How can a protein recognize a surface where carboxylates crowd around a small hydrophobic patch? Covering the patch displaces water, which can be costly for any nearby charge left without a partner. This is the problem posed by the glycine cleavage system H protein of Aeriscardovia aeriphila, approached here with a 93-residue minibinder.

Target sequence: MVNTPEHLHYTSAHAWLDRSTDPVVVGMTDYAQQQMGELVFIDLPSVGDEVVAGEQAAELESSKAVESFISPVSGTVAAVNSKLENQPELANRDPYGEGWLFKVNSTDADNPEPGLLDAQAYSELEQ

Starting binder: SDEDDDMSEEELEEFEARVYERIDKLKAQLREAIRTKSGELRKKYEMFLIVLDRFERENPITYPTLSLREKAKRFKRVDKMLKQWERFAAENQ

Predicted structure:
Amino acid sequence: MVNTPEHLHYTSAHAWLDRSTDPVVVGMTDYAQQQMGELVFIDLPSVGDEVVAGEQAAELESSKAVESFISPVSGTVAAVNSKLENQPELANRDPYGEGWLFKVNSTDADNPEPGLLDAQAYSELEQ
Amino acid sequence: SDEDDDMSEEELEEFEARVYERIDKLKAQLREAIRTKSGELRKKYEMFLIVLDRFERENPITYPTLSLREKAKRFKRVDKMLKQWERFAAENQ
Repeated sequence: MVNTPEHLHYTSAHAWLDRSTDPVVVGMTDYAQQQMGELVFIDLPSVGDEVVAGEQAAELESSKAVESFISPVSGTVAAVNSKLENQPELANRDPYGEGWLFKVNSTDADNPEPGLLDAQAYSELEQ
Repeated sequence: SDEDDDMSEEELEEFEARVYERIDKLKAQLREAIRTKSGELRKKYEMFLIVLDRFERENPITYPTLSLREKAKRFKRVDKMLKQWERFAAENQ
């Protein structure tokens, strides 16, 4: 059973974002972390980097795979989760809480990426 | 910027060699640790070895198929990973 919190928005690339915060917080979904297996390294962007919705912003590495993390939002990286340096498995254990990846000062606050899904639509992907 | 981060071809080759030397040293350390550790720590070290083997397989020194900039990005990324894992291994002897 995967968890898909109702207050978040999602992408088909299995990212979540919390649009109720400023800066916007992003991470990988519970479904995505289950498919990846235990993460051993996360290559996060740096504060001040530009990210673009639909483009790679980070890289996720487990014993099973290396996958790109596709940003759900465009803007300037405002913060990164430094705890993931020593404990990348926090993204597995608590993907919507302590496992957040980075925060973005969004450039599309009034006109978000057209492919954003609410929790119901995302859970229907049944990946 | 590109000028601030650019390495000459010779500098990159030296960096790559140092990265591979560190990979070899860490792998030896991890193999020894795996022989004496158990549980979750052993499994984590086994995962580290798998990832290091994959990196070496995908980024052979002898057949550069990538631009200098792309090679530098990959080796800088693994350098960060090695720093984290070397520290982790030292702290969990």

The binder's second and third helices face the target's Val40 and Phe41 and the acids around them: Glu38, Asp43, Glu59, Glu61, Glu85 and Glu89. Every mutation is in the binder, and each design is built on the current lead, initially the starting sequence. All structures and binding effects are computed estimates, not measurements.

## Design 1: Met47 and Val51

The model says M47I+V51I greatly weakens the interface. In the lead, Met47 lies against the target's Glu38 and Val40, and Val51 against its Glu61. The variant cannot be placed with confidence. Isoleucine adds a rigid branch at 47 and bulk at 51, and either might spoil the fit.

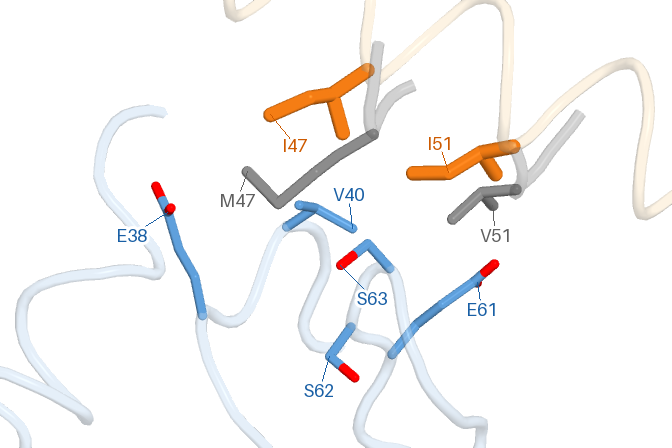
M47I+V51I near the target's Glu38, Val40 and Glu61, with old side chains gray, new ones orange and target residues blue. Only one of the repeated predictions is pictured each time, with dashes for its possible hydrogen bonds; the text follows the consensus of the predictions, so the two can differ.

## Design 2: Phe48 and Arg54

Following F48M+R54M, the target is predicted to be bound less well. Phe48 covers the target's Val40, whereas Met48 finds no lasting partner. Arg54 forms a salt bridge with the target's Glu61, hydrogen-bonds to its Ser62 backbone and rests on Ala65. Uncharged Met54 only grazes this region, so hydrophobic and polar contacts are lost together.

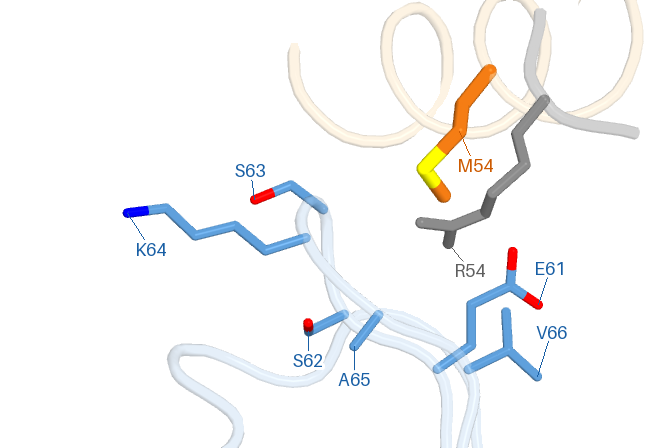
R54M beside the target's Glu61, Ser62, Ser63 and Ala65.

## Design 3: Met81 and Gln84

The modelled interaction of M81P+Q84M loses much of the lead's strength. Both original residues pack against the target's Phe41, with Gln84 also reaching its Glu85. No reliable complex emerges. Proline lacks the amide hydrogen a helix needs and may distort helix 3, though Met84 could share the blame.

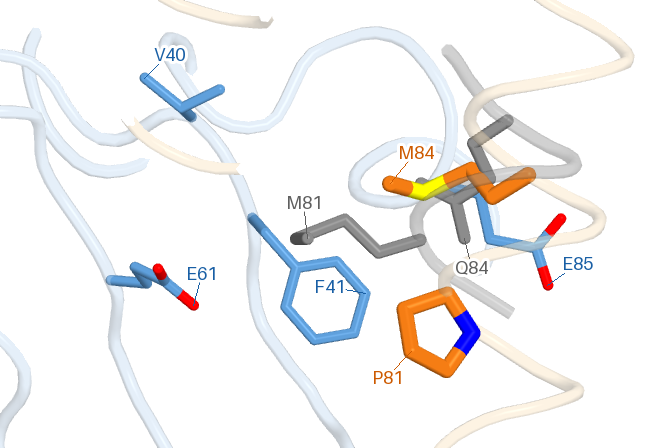
M81P+Q84M near the target's Phe41 and Glu85.

## Design 4: Met47 and Arg77

For M47F+R77K, the prediction is a large loss of affinity. Arg77 bridges the target's Glu59 and Glu61 and lies against Asp43. Lysine keeps the charge but may not span two carboxylates as a guanidinium can, while Phe47 may crowd the target's Glu38 and Val40. The variant's position is too uncertain to tell.

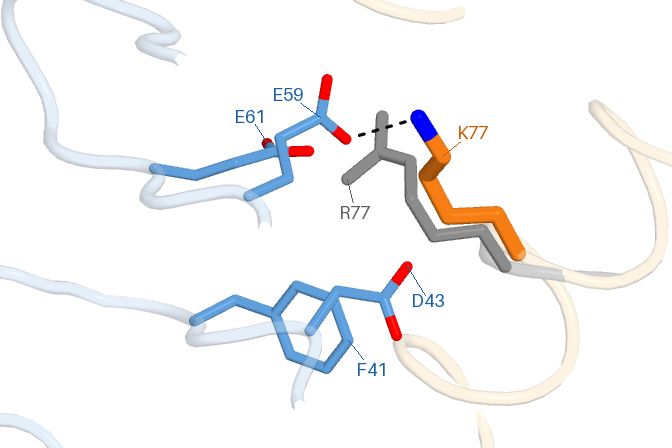
R77K facing the target's Asp43, Glu59 and Glu61.

## Design 5: Phe48 and Met81

Applied to the lead, F48L+M81A is expected to strongly disfavor binding. Phe48 and Met81 cover the target's Val40 and Phe41, respectively, and the variant has no dependable binding geometry. Shrinking both side chains probably leaves too little nonpolar surface against the patch.

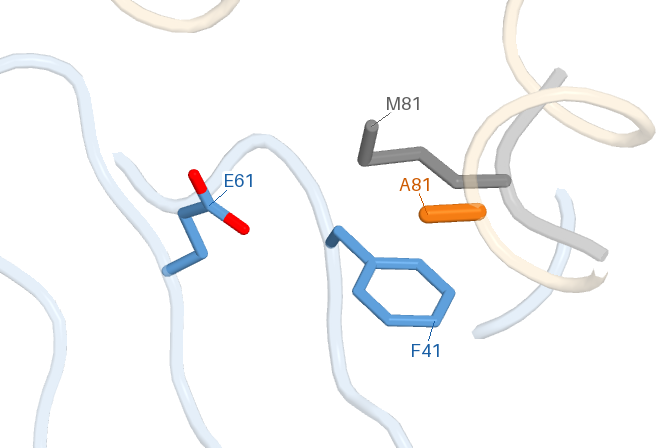
M81A near the target's Phe41 and Glu61.

## Design 6: Ile50 and Val51

The computed affinity of I50L+V51I comes out behind the lead's. Leu50 loses the faint contact that Ile50 makes with the target's Ser63. Ile51 keeps the target's Glu61 and adds its Val40 and Ser63. Touching more residues need not mean fitting better, and these contacts do not explain the decline.

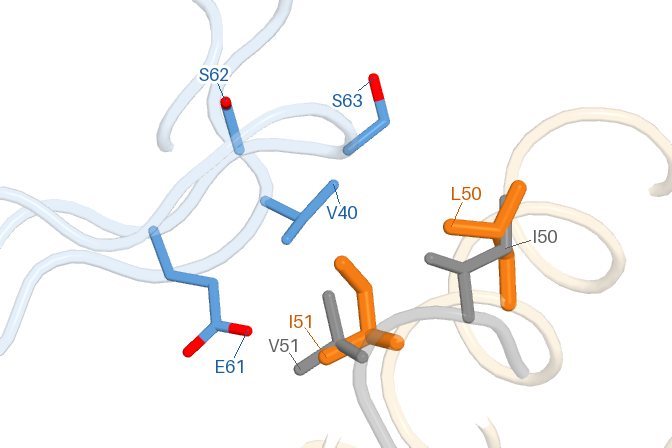
I50L+V51I beside the target's Val40, Glu61 and Ser63.

## Design 7: Arg54 and Arg87

The model says R54K+R87V weakens the interface, and it leaves the variant's placement in doubt. Arg54 pairs with the target's Glu61, and Arg87 with its Glu85. Lysine could still form a salt bridge, but valine cannot, making the lost charge at 87 a plausible cause.

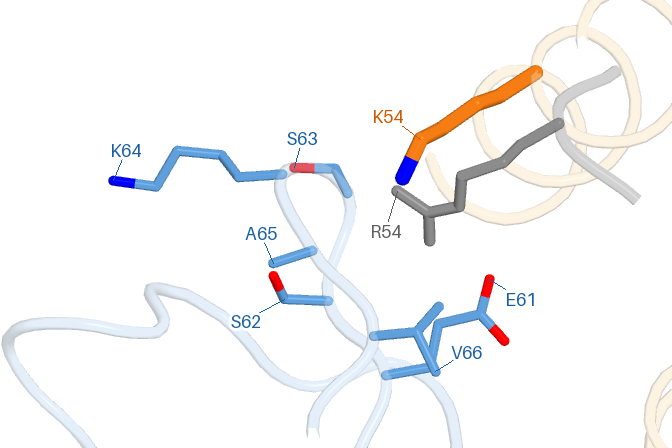
R54K near the target's Glu61, Ser62 and Ala65.

## Design 8: Met47 and Gln84

With M47Q+Q84V, the target is predicted to be bound better. Gln47 retains methionine's contact with the target's Val40 but no longer packs against Glu38. Val84, like Gln84, touches the target's Phe41 and Glu85. An amide may suit the patch's acidic edge, and valine the aromatic ring, but neither effect is isolated. Both mutations are carried forward in the new lead.

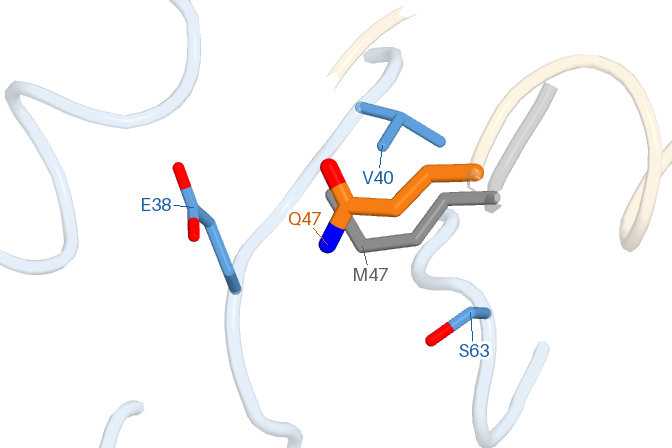
M47Q beside the target's Glu38, Val40 and Ser63.

## Design 9: Val51 and Arg54

The V51E+R54E interaction is computed to be far weaker than the lead's. Val51 and Arg54 both meet the target's Glu61, and Arg54 now also hydrogen-bonds to the backbone of both Ser62 and Ser63. The variant finds no convincing pose, probably because two new carboxylates face an acid that has lost a salt bridge.

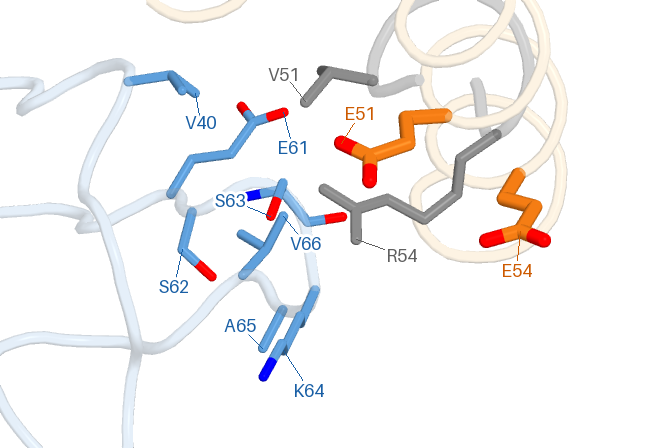
V51E+R54E around the target's Glu61, Ser62 and Ser63.

## Design 10: Leu82 and Trp85

For L82I+W85F, the predicted outcome is a gain of affinity. The binder's Phe85 still packs against the target's Val40 but gives up tryptophan's hydrogen bond to that residue's backbone. The binder's Val51 now reaches Val40 too, suggesting that the smaller ring permits a closer fit. Neither Leu82 nor Ile82 steadily touches the target, although an indirect contribution is possible. This design becomes the current lead.

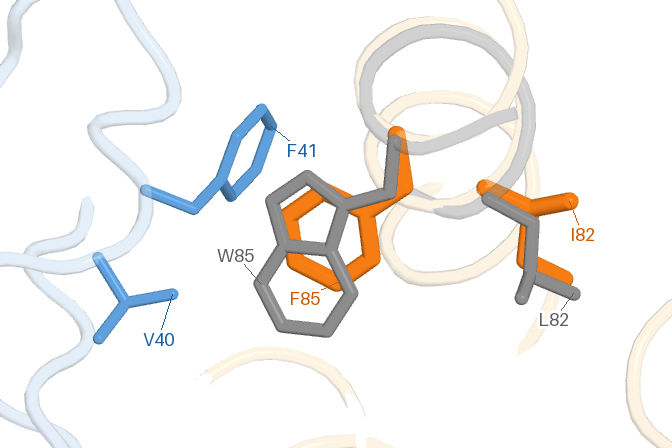
L82I+W85F near the target's Val40 and Phe41.

## Design 11: Val51 and Val84

In the model, V51P+V84I strongly disfavors binding. Yet Pro51 keeps the target's Val40 and Glu61, and Ile84 its Phe41 and Glu85. The binder even gains a hydrogen bond from Gln47 to the target's Glu38, and packing of Arg77 against its Phe41. The contacts do not account for the loss; proline straining helix 2 is one possibility.

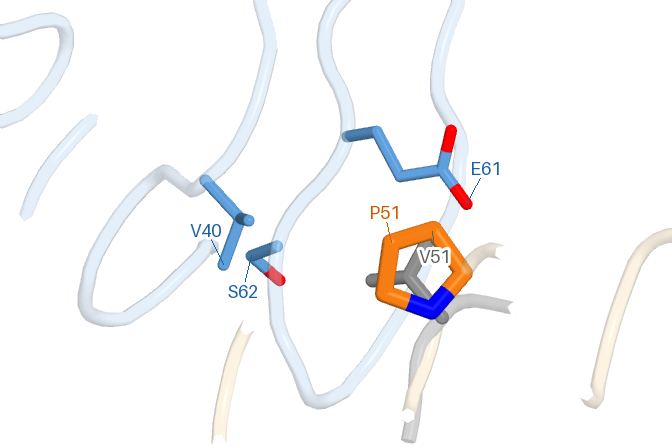
V51P beside the target's Val40, Glu61 and Ser62.

## Design 12: Arg54 and Val84

The predicted affinity of R54K+V84N comes out about even with the lead's. Lys54 preserves the salt bridge to the target's Glu61 and hydrogen-bonds to its backbone at Ser62 and Ala65, in place of Ser62 and Ser63. Asn84 stays against the target's Phe41 and hydrogen-bonds to its Glu85 backbone. The binder's Gln47, Met81 and Phe88 gain contacts with the target's Glu38, Glu61 and Asn86, respectively. Lysine's adequacy here casts further suspicion on R87V in design 7, albeit in a different background. The lead is unchanged.

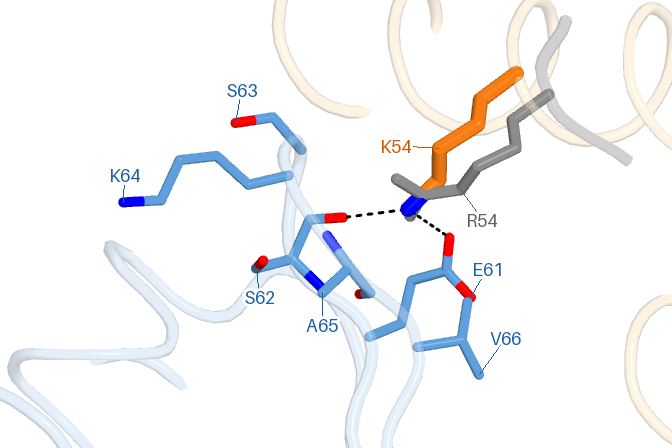
R54K facing the target's Glu61, Ser62 and Ala65.

## Design 13: Ser8 and Val84

The model says S8T+V84N leaves the interface about as strong as before. Binder position 8 lies in a loop, with no steady target contact as either residue. Asn84 again touches the target's Phe41 and bonds to its Glu85 backbone, and the added Gln47 and Met81 contacts recur. Position 84 thus appears to accept a small polar residue as readily as valine. Neither mutation is kept.

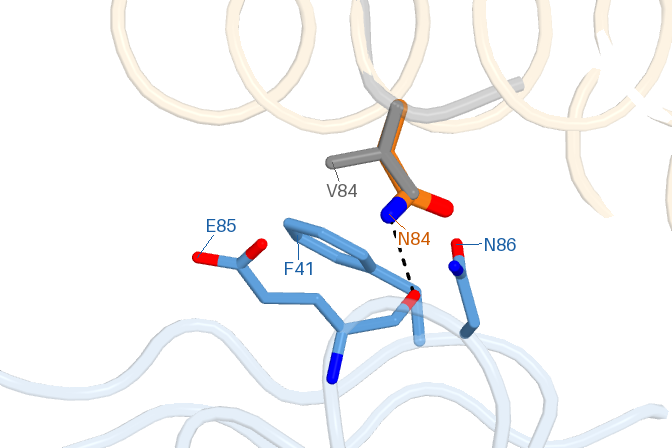
V84N beside the target's Phe41, Glu85 and Asn86.

## Design 14: Arg77 and Lys80

Following R77H+K80E, the target is expected to be bound far worse. Arg77 pairs with the target's Glu59 and Glu61, and Lys80 with its Asp43. Histidine is shorter and mostly neutral, and glutamate should repel Asp43. With this acidic cluster apparently uncompensated, the variant has no trustworthy placement.

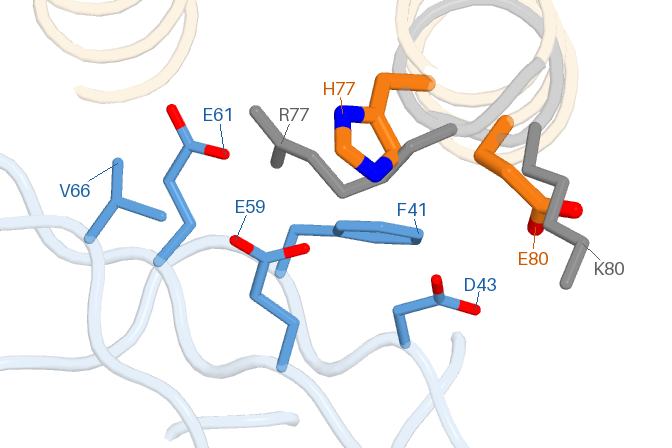
R77H+K80E, overlaid on the lead's pose, near the target's Asp43, Glu59 and Glu61.

## Design 15: Arg77 and Glu91

The modelled R77Q+E91Y interaction falls far short of the lead's. Gln77 still touches the target's Asp43 but loses both salt bridges, and new packing of the binder's Phe85 against the target's Phe41 does not compensate. Tyr91 gives up only Glu91's glancing contact with the target's Asn86, so the missing arginine is the likelier cause.

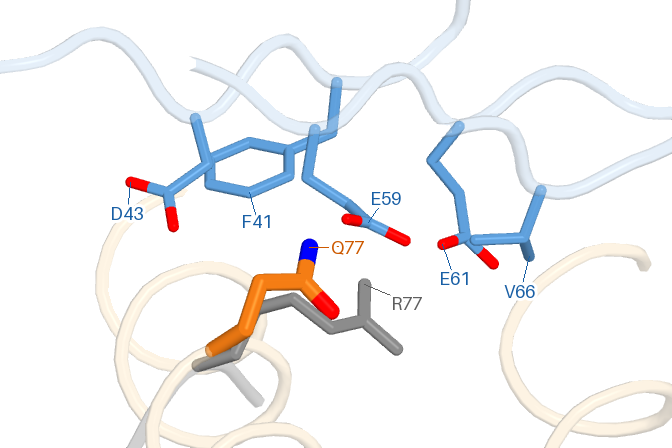
R77Q facing the target's Asp43, Glu59 and Glu61.

## Design 16: Lys44 and Arg77

For K44S+R77H, a large loss of affinity is predicted, with no well-defined complex. Serine cannot replace Lys44's salt bridge to the target's Glu89, and histidine is unlikely to hold its Glu59 and Glu61. Since every design lacking Arg77 fares badly, the separate value of Lys44 remains unclear.

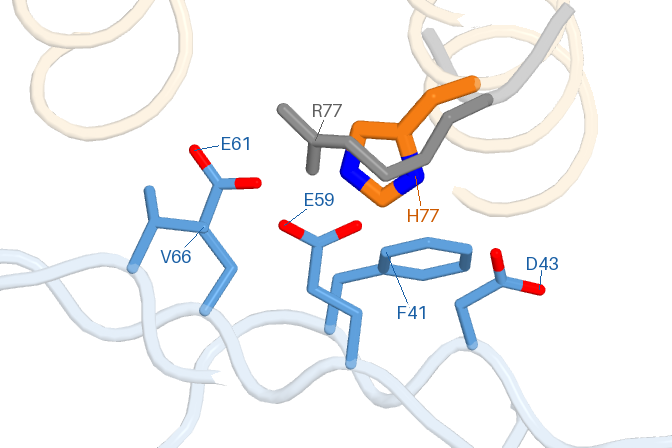
R77H, superimposed on the lead's pose, near the target's Asp43, Glu59 and Glu61.

## Design 17: Lys43 and Val51

Applied to the lead, K43A+V51H is computed to strongly disfavor binding. Alanine removes Lys43's salt bridge to the target's Glu38, while histidine puts a polar ring where Val51 fits against its Val40 and Glu61. Lost attraction and crowding are both plausible, but the pose is too uncertain to distinguish them.

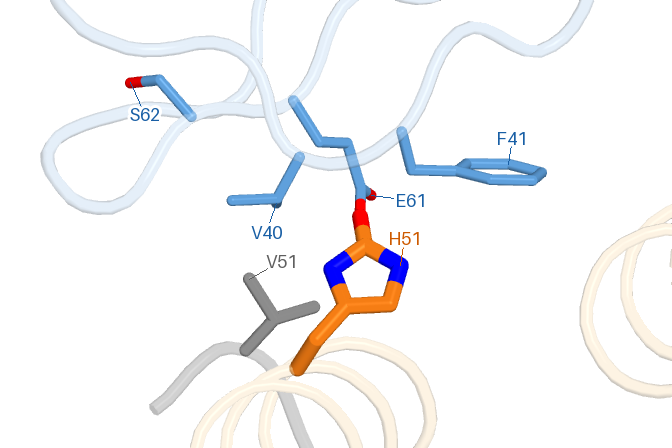
V51H near the target's Val40, Phe41 and Glu61.

## What the site asks of a binder

The best overall is design 10, which carries M47Q+L82I+Q84V+W85F. It has a confidently modelled interface and is predicted to bind far better than the starting binder.

Final binder: SDEDDDMSEEELEEFEARVYERIDKLKAQLREAIRTKSGELRKKYEQFLIVLDRFERENPITYPTLSLREKAKRFKRVDKMIKVFERFAAENQ

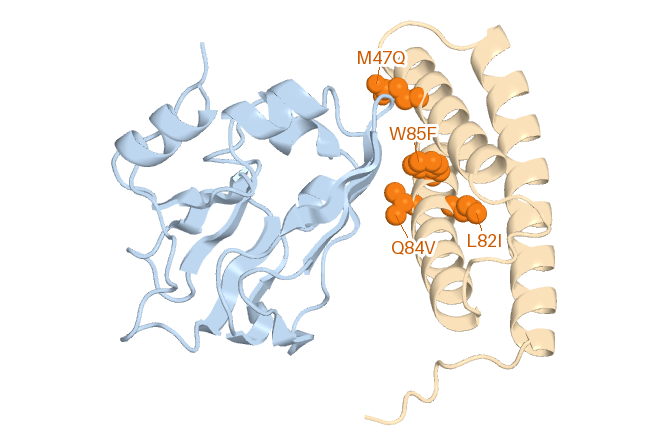
The final complex, with the target pale blue, the binder pale orange and side chains that differ from the start shown as orange spheres.

The predictions favor a close-fitting, uncharged center ringed by positive charges. The binder's Gln47, Phe48, Val51 and Phe85 cover the target's Val40, while Met81 and Val84 cover its Phe41. Asparagine also serves at 84, and the ring at 85 appears not to need a hydrogen-bond donor.

Around this center, the case is strongest for arginine at binder position 77, bridging the target's Glu59 and Glu61. Position 54 favors a cation that also reaches the target's backbone near Ser62, whether arginine or lysine. The binder's Lys43, Lys44, Lys80 and Arg87 complete the rim, pairing with the target's Glu38, Glu89, Asp43 and Glu85, respectively.

Because mutations come in pairs, each individual preference is an inference. Taken together, the predictions argue against removing these cations, facing the target's acids with new carboxylates, or putting proline in either contact helix. They also disfavor shrinking Phe48 and Met81, placing isoleucine or phenylalanine at 47, and using anything larger than valine at 51.